Designing a minibinder against a TIGR04076 family protein

The starting design is a 94-residue minibinder that rests its second and third helices, and a nearby loop, against a TIGR04076 family protein.

Target: MEKLIAKVVEIRGKCPVFKLGDKIVIEGPKVILEETDAICTHAFASLLPYIVALRKGLKPYELGLGRGEKAYIQCLDPGPPYTEGGTVIFEITVIRDEAEKSLEGSQGSNQRSRYRSGSS

Starting design: GGSSSSASERAMNANLNEVWNAEWPEFEKELEAILNKKGYTLADLMLSMQSLKDHFKLALQLIYGGKVPSKAEIKADLDEFKEVAKDMVKAMIQ

The two are predicted to dock like this:
Amino acid sequence: MEKLIAKVVEIRGKCPVFKLGDKIVIEGPKVILEETDAICTHAFASLLPYIVALRKGLKPYELGLGRGEKAYIQCLDPGPPYTEGGTVIFEITVIRDEAEKSLEGSQGSNQRSRYRSGSS
Amino acid sequence: GGSSSSASERAMNANLNEVWNAEWPEFEKELEAILNKKGYTLADLMLSMQSLKDHFKLALQLIYGGKVPSKAEIKADLDEFKEVAKDMVKAMIQ
């Protein structure tokens, strides 16, 4: 199960919600509250589409939001002089599960994935 | 313009609109069910179904770049989008 970590690496202006180093942690489709410092509506809006794309396995550089394995996304608050708040930059890292869990069923007992089309 | 990218955008929008229009009323009901348990509305989170559609369109643009996804591909992506969105909403109002 993948873990996605969005960490605040820069704040332009004065953000009332986030501080440098704050995190949003998502594991699978769930937000991990004990590892998440804050979520505000502007960060929700900025992050949601990219979370979906990254969960599909797209690499950050394929999204055009980074040059390597990390993505960089700003929140929707445009900051001064247009608002009294600030613009937050998230650095997003996706951490995939180690192969150890997949190995527990690798001996003959998981030789075929069973699946059915559930669309119909 | 008259560029081929303009035609691709129109095709993307047509496919997106068809899938979204079929799905968004139930998606809204699911979100409202989550929110009503805690006494919130979509507006309390500064959300609307139109804003969620705009976010989903961005997700499709990110995933497909200049290619036009099929309606089936859009439906599958919308299912994933809805699950993440619902869980983030649950977390925001916890």

The binder's second helix lies across target Pro49, Tyr50 and Ala53. Its third helix runs from target Lys56, past Leu48 and Phe44, toward Val31 and Ile39. The structures are models, and every effect on binding comes from calculation rather than experiment. Each variant is built from, and compared with, the best design so far, called the parent. Replacements are always in the binder.

1. What follows from leucine in place of Phe81 and glutamine in place of Met88, both in the third helix? Prediction: binding is weaker. The variant cannot be placed reliably. In the parent, Phe81 meets target Leu48 and Val52, and Met88 meets target Val31, Phe44 and Ile51, so a smaller or more polar side chain may cover this greasy surface poorly.

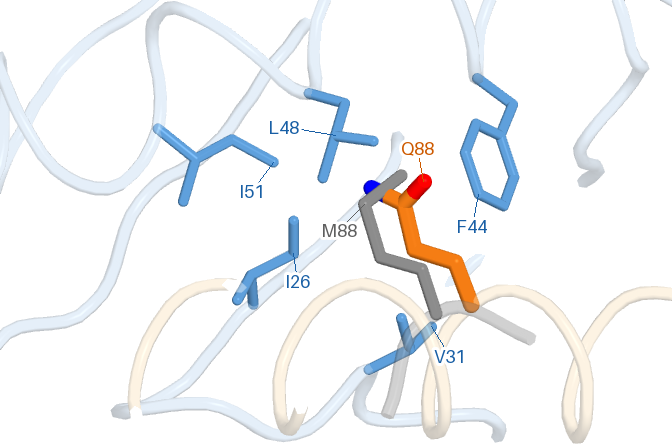
Glutamine in place of Met88 near target Val31, Phe44 and Ile51, with the old side chain gray, the new one orange and target residues blue. Here and below, any dashes link polar atoms that lie close in one sampled model; a bond that most other predictions lack is treated as absent in the text.

2. How do methionine in place of Ala85 and phenylalanine in place of Val89 fare? Prediction: the calculation strongly disfavors them. The original small side chains sit against target Leu48 and Phe44, respectively. Extra bulk may hold the helix away, though the modelled complex is too uncertain to show this.

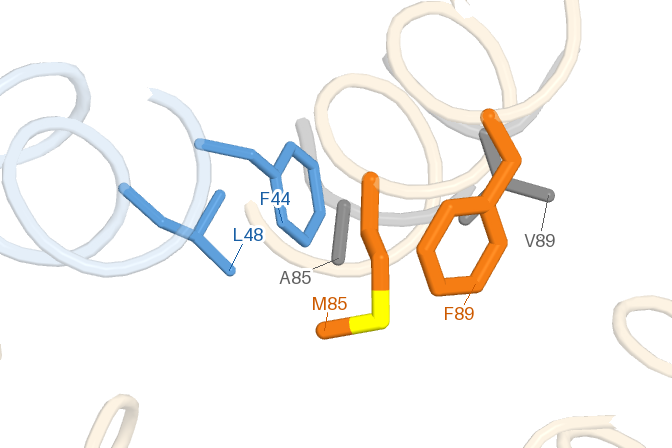
Methionine in place of Ala85 and phenylalanine in place of Val89, with target Phe44 and Leu48.

3. What about methionine in place of loop residue Leu45 and glutamine in place of Asp87? Prediction: binding is essentially unchanged. Met45 makes fuller contact with target Thr41. Gln87 lies against target Lys30 and Val31 but loses the hydrogen bond to the Val31 backbone, so these changes may offset each other or matter little.

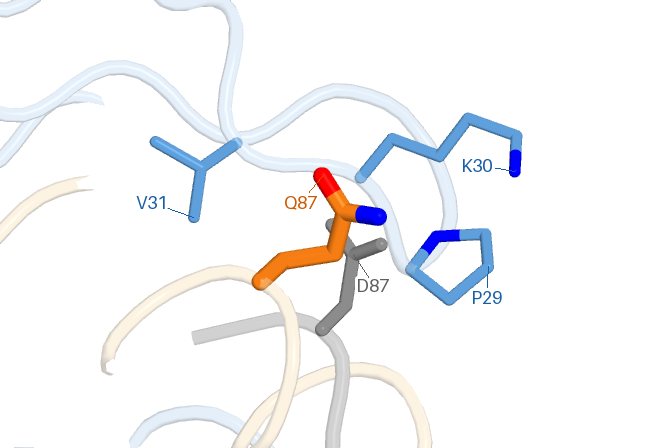
Glutamine in place of Asp87, with target Pro29, Lys30 and Val31.

4. What happens with glutamine in place of Asp77 and leucine in place of Met88? Prediction: the variant binds much more weakly. No dependable arrangement emerges. Glutamine lacks the charge for Asp77's salt bridge to target Lys56, and branched leucine may fit beside target Phe44 less well than flexible methionine.

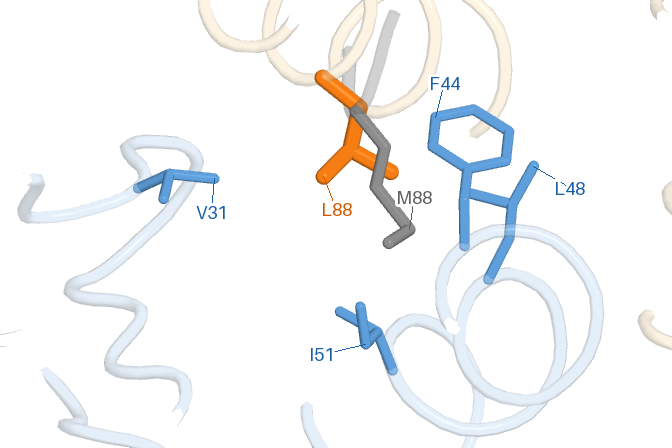
Leucine in place of Met88, with target Val31, Phe44, Leu48 and Ile51.

5. In the second helix, what do lysine in place of Leu62 and tyrosine in place of Ile63 do? Prediction: binding is far worse. The variant's position is uncertain. Lysine would bring charge to Leu62's hydrophobic site among target Pro49, Tyr50 and Leu63, while tyrosine may crowd Ile63's site by target Ala53 and Lys56.

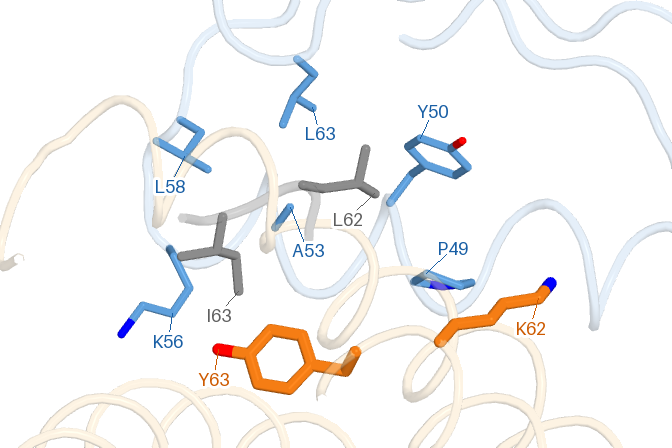
Lysine in place of Leu62 and tyrosine in place of Ile63, overlaid on the parent's pose near target Pro49, Tyr50, Ala53 and Lys56.

6. What is the effect of arginine in place of Leu58 and glutamate in place of Asp77? Prediction: the variant binds about as well as the parent. Arg58 keeps contact with target Pro49 and Tyr50 and adds a hydrogen bond to Tyr50. Glu77 retains the salt bridge to target Lys56, so both old roles appear preserved.

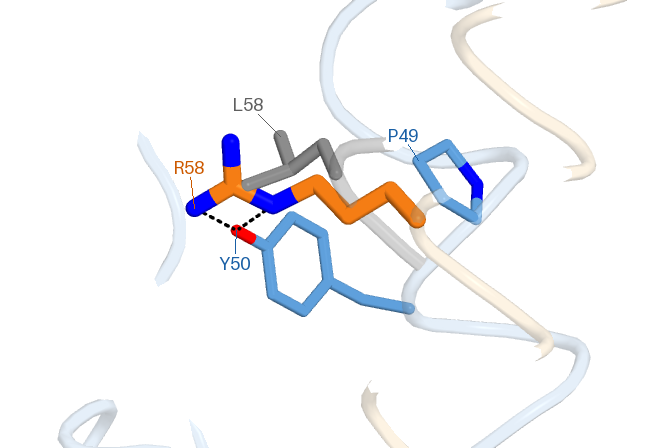
Arginine in place of Leu58, with target Pro49 and Tyr50.

7. How does the design respond to phenylalanine in place of His55 and tyrosine in place of Ala85? Prediction: it is heavily disfavored. His55 lies against target Ala45 and Pro49, and Ala85 against target Leu48. Larger rings may not fit these close approaches, but the model offers no trustworthy contacts to check.

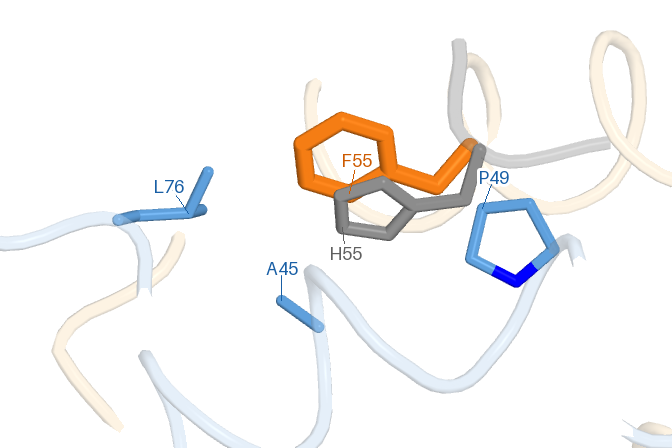
Phenylalanine in place of His55, with target Ala45, Pro49 and Leu76.

8. What comes of methionine in place of Lys82 and glutamate in place of Asp87? Prediction: the calculation has no real preference. Position 82 has no lasting target contact in either form. Glu87 keeps the hydrogen bond to the backbone of target Val31, apparently doing aspartate's job.

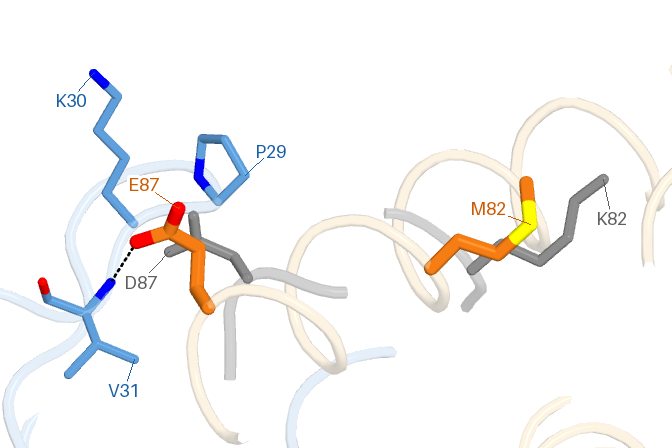
Glutamate in place of Asp87 and methionine in place of Lys82, with target Pro29, Lys30 and Val31.

9. What about methionine in place of Leu58 and glutamate in place of Val84? Prediction: binding is much weaker. The complex is poorly defined. Since position 58 accepts arginine, suspicion falls on Glu84, which would put a longer, charged side chain where valine meets target Leu48.

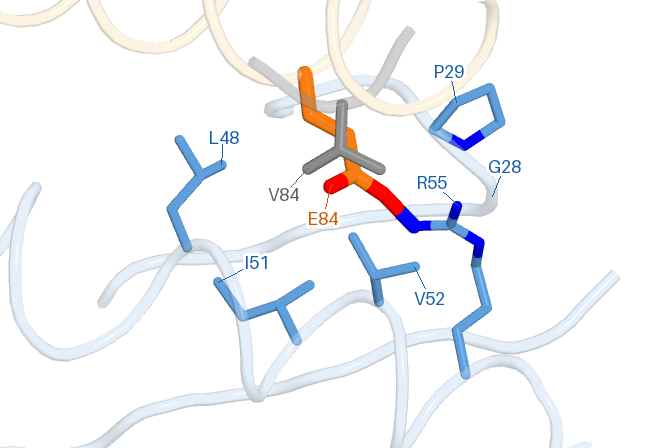
Glutamate in place of Val84, with target Pro29, Leu48 and Arg55.

10. How do lysine in place of Glu80 and threonine in place of Ala91 compare with the parent? Prediction: the pair binds worse. No reliable binding mode is found. Glu80 only grazes target Lys56, but reversing its charge could cause repulsion; threonine may crowd the spot where Ala91 brushes target Val31, Leu33 and Ile39.

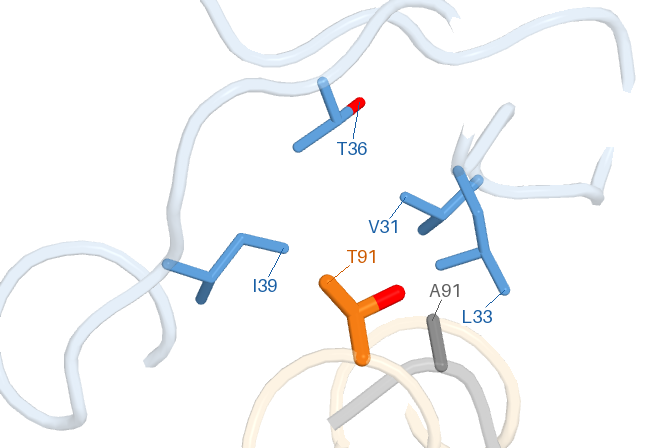
Threonine in place of Ala91, with target Val31, Leu33 and Ile39.

11. What follows from threonine in place of Val84 and asparagine in place of the terminal Gln94? Prediction: the variant binds more tightly. Threonine resembles valine in shape and keeps contact with target Leu48, while adding hydrogen bonds to target Arg55 and the Pro29 backbone. Asn94 loses contact with target Leu33, making Thr84 the likelier source of the gain. Both replacements enter the parent.

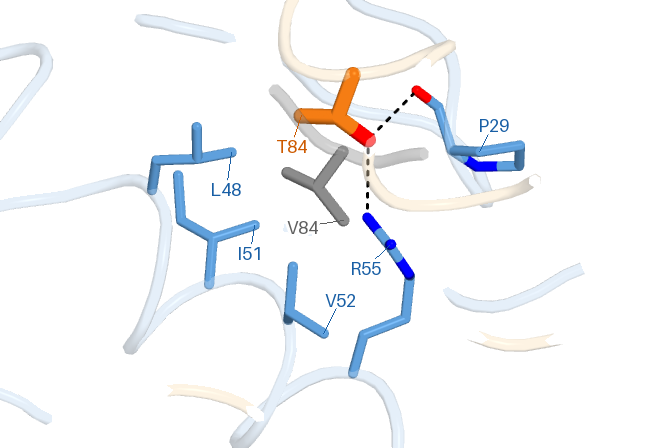
Threonine in place of Val84, with target Pro29, Leu48 and Arg55.

12. What happens with glutamine in place of His55 and aspartate in place of Glu80? Prediction: the calculation favors them. Gln55 reaches target Phe44 as well as Ala45 and Pro49, perhaps through its flexibility. In the current parent, Glu80 touches target Pro29 and forms salt bridges with Arg55 and Lys56; Asp80 keeps only the Arg55 bridge. Both replacements are carried forward, their separate contributions unknown.

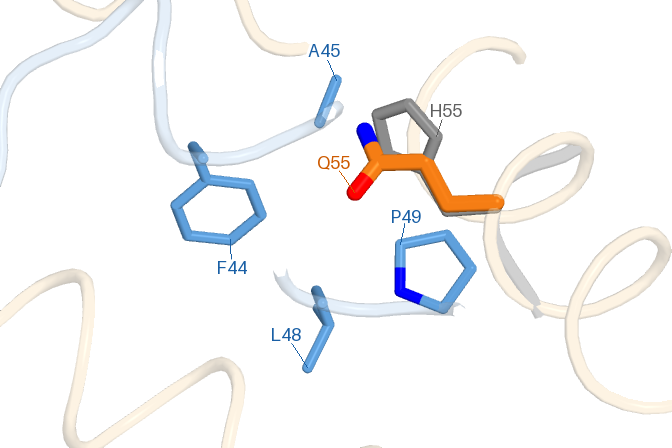
Glutamine in place of His55, with target Phe44, Ala45 and Pro49.

13. What do glycine in place of loop residue Met46 and serine in place of Gln55 do? Prediction: binding is weaker. Serine keeps target Pro49 but seems too short to reach Phe44 and Ala45. Glycine gives up a faint contact with target His42 and may loosen the loop.

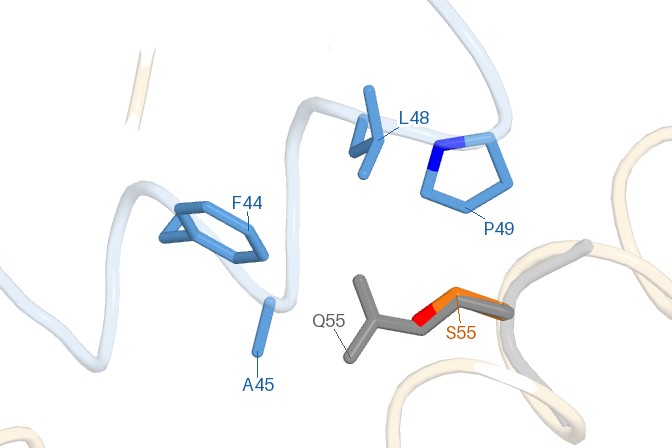
Serine in place of Gln55, with target Phe44, Ala45 and Pro49.

14. How do alanine in place of Glu83 and tyrosine in place of Ala91 fare? Prediction: the variant binds far worse. Ala83 loses the salt bridge to target Lys30, and Tyr91 contacts target Val31 and Leu33 instead of Ile39. Binder Thr84 also loses its side-chain hydrogen bond to the target Pro29 backbone, suggesting a shifted helix.

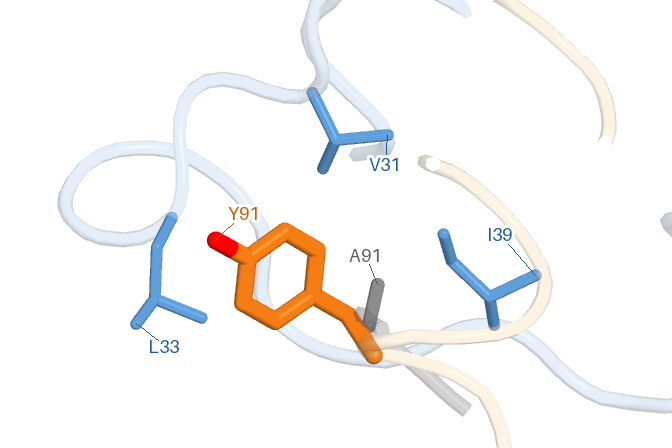
Tyrosine in place of Ala91, with target Val31, Leu33 and Ile39.

15. What about isoleucine in place of Leu45 and valine in place of Gln61? Prediction: binding hardly changes. Isoleucine, like leucine, only skims target Thr41, and neither side chain at position 61 stays in touch with the target.

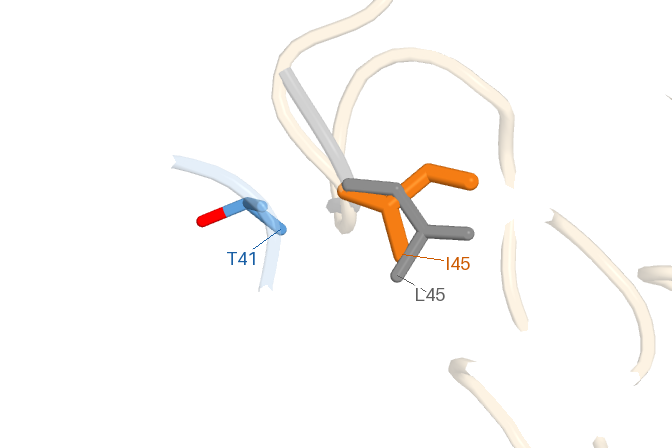
Isoleucine in place of Leu45, with target Thr41.

16. What results from leucine in place of Gln61 and alanine in place of Asp87? Prediction: the pair is strongly disfavored. Position 61 remains out of contact. Ala87 loses the salt bridge to target Lys30 and the hydrogen bond to the Val31 backbone, and binder Thr84's side-chain bond to target Pro29 disappears. With glutamine and glutamate tolerated earlier, position 87 probably needs a polar side chain.

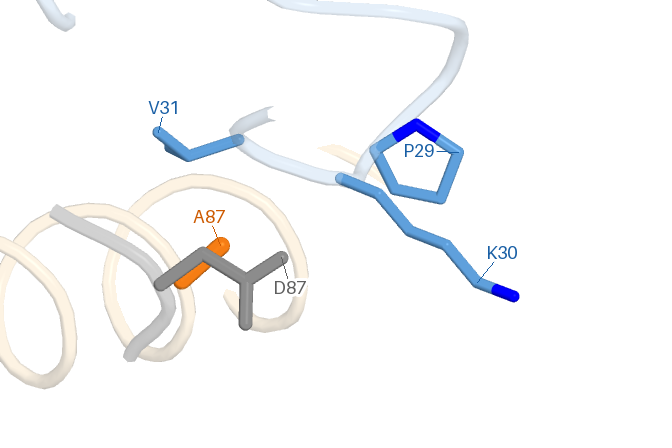
Alanine in place of Asp87, with target Pro29, Lys30 and Val31.

17. What is the effect of histidine in place of Leu45 and isoleucine in place of Lys86? Prediction: binding is stronger. His45 still only grazes target Thr41, and position 86 makes no steady contact, so their own contacts do not explain the gain. It may be indirect, as binder Met46, Glu83 and Met92 settle against target Thr41, Lys30 and Cys40, respectively. Both replacements are kept.

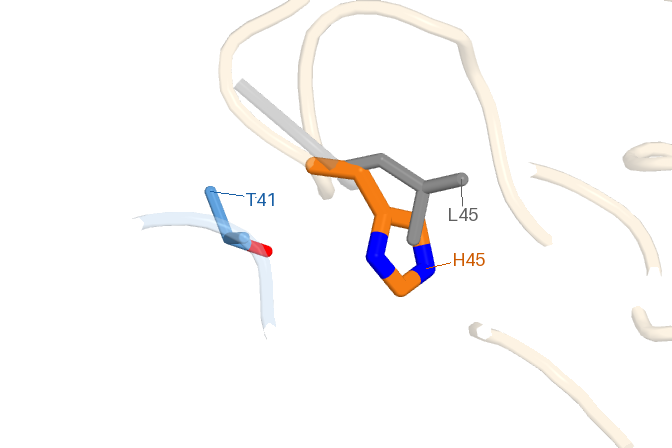
Histidine in place of Leu45, with target Thr41.

18. What follows from glutamine in place of loop residue Lys67 and aspartate in place of Glu83? Prediction: the variant binds more weakly. Position 67 has no steady target contact either way. Asp83 keeps target Pro29 but loses Lys30, plausibly because it is shorter than glutamate.

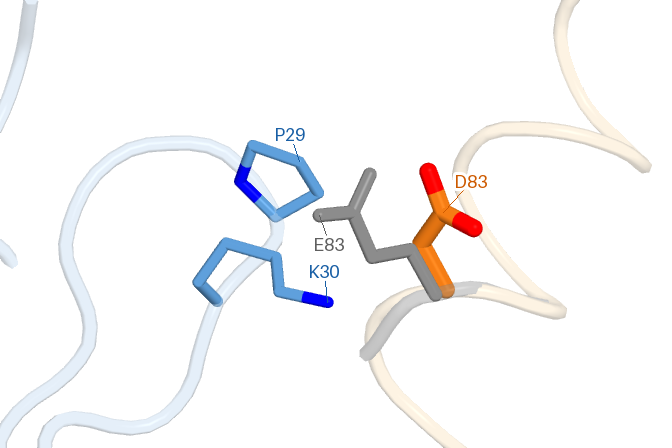
Aspartate in place of Glu83, with target Pro29 and Lys30.

The best design overall is variant 17, which carries His45, Gln55, Asp80, Thr84, Ile86 and Asn94. It is predicted to bind far better than the starting design, with a confidently modelled interface.

Final design: GGSSSSASERAMNANLNEVWNAEWPEFEKELEAILNKKGYTLADHMLSMQSLKDQFKLALQLIYGGKVPSKAEIKADLDDFKETAIDMVKAMIN

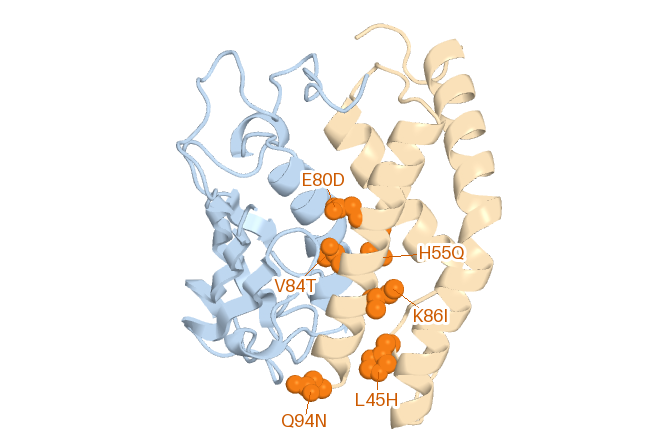
The final complex, with the target pale blue, the binder pale orange and side chains that differ from the start as orange spheres.

What does this target want? Because replacements came in pairs, each position's preference is an inference. The predictions favor hydrophobic cover for the target's Ile39, Phe44, Leu48, Pro49 and Ala53, supplied by binder Leu62, Ile63, Phe81, Met88 and Met92. They favor small side chains at binder positions 85, 89 and 91, and glutamine at 55 to span target Phe44, Ala45 and Pro49.

Around that core, they favor acidic binder residues at 77 and 80 facing target Lys56 and Arg55, glutamate at 83 reaching target Lys30, and a polar side chain at 87 beside target Val31. Threonine at binder position 84 combines hydrophobic contact with hydrogen bonding. The calculation disfavors variants that add bulk at 85, 89 or 91, put charge at 62 or 84, replace Met88, reverse the charge at 80, shorten Glu83 or strip the polar group from 87.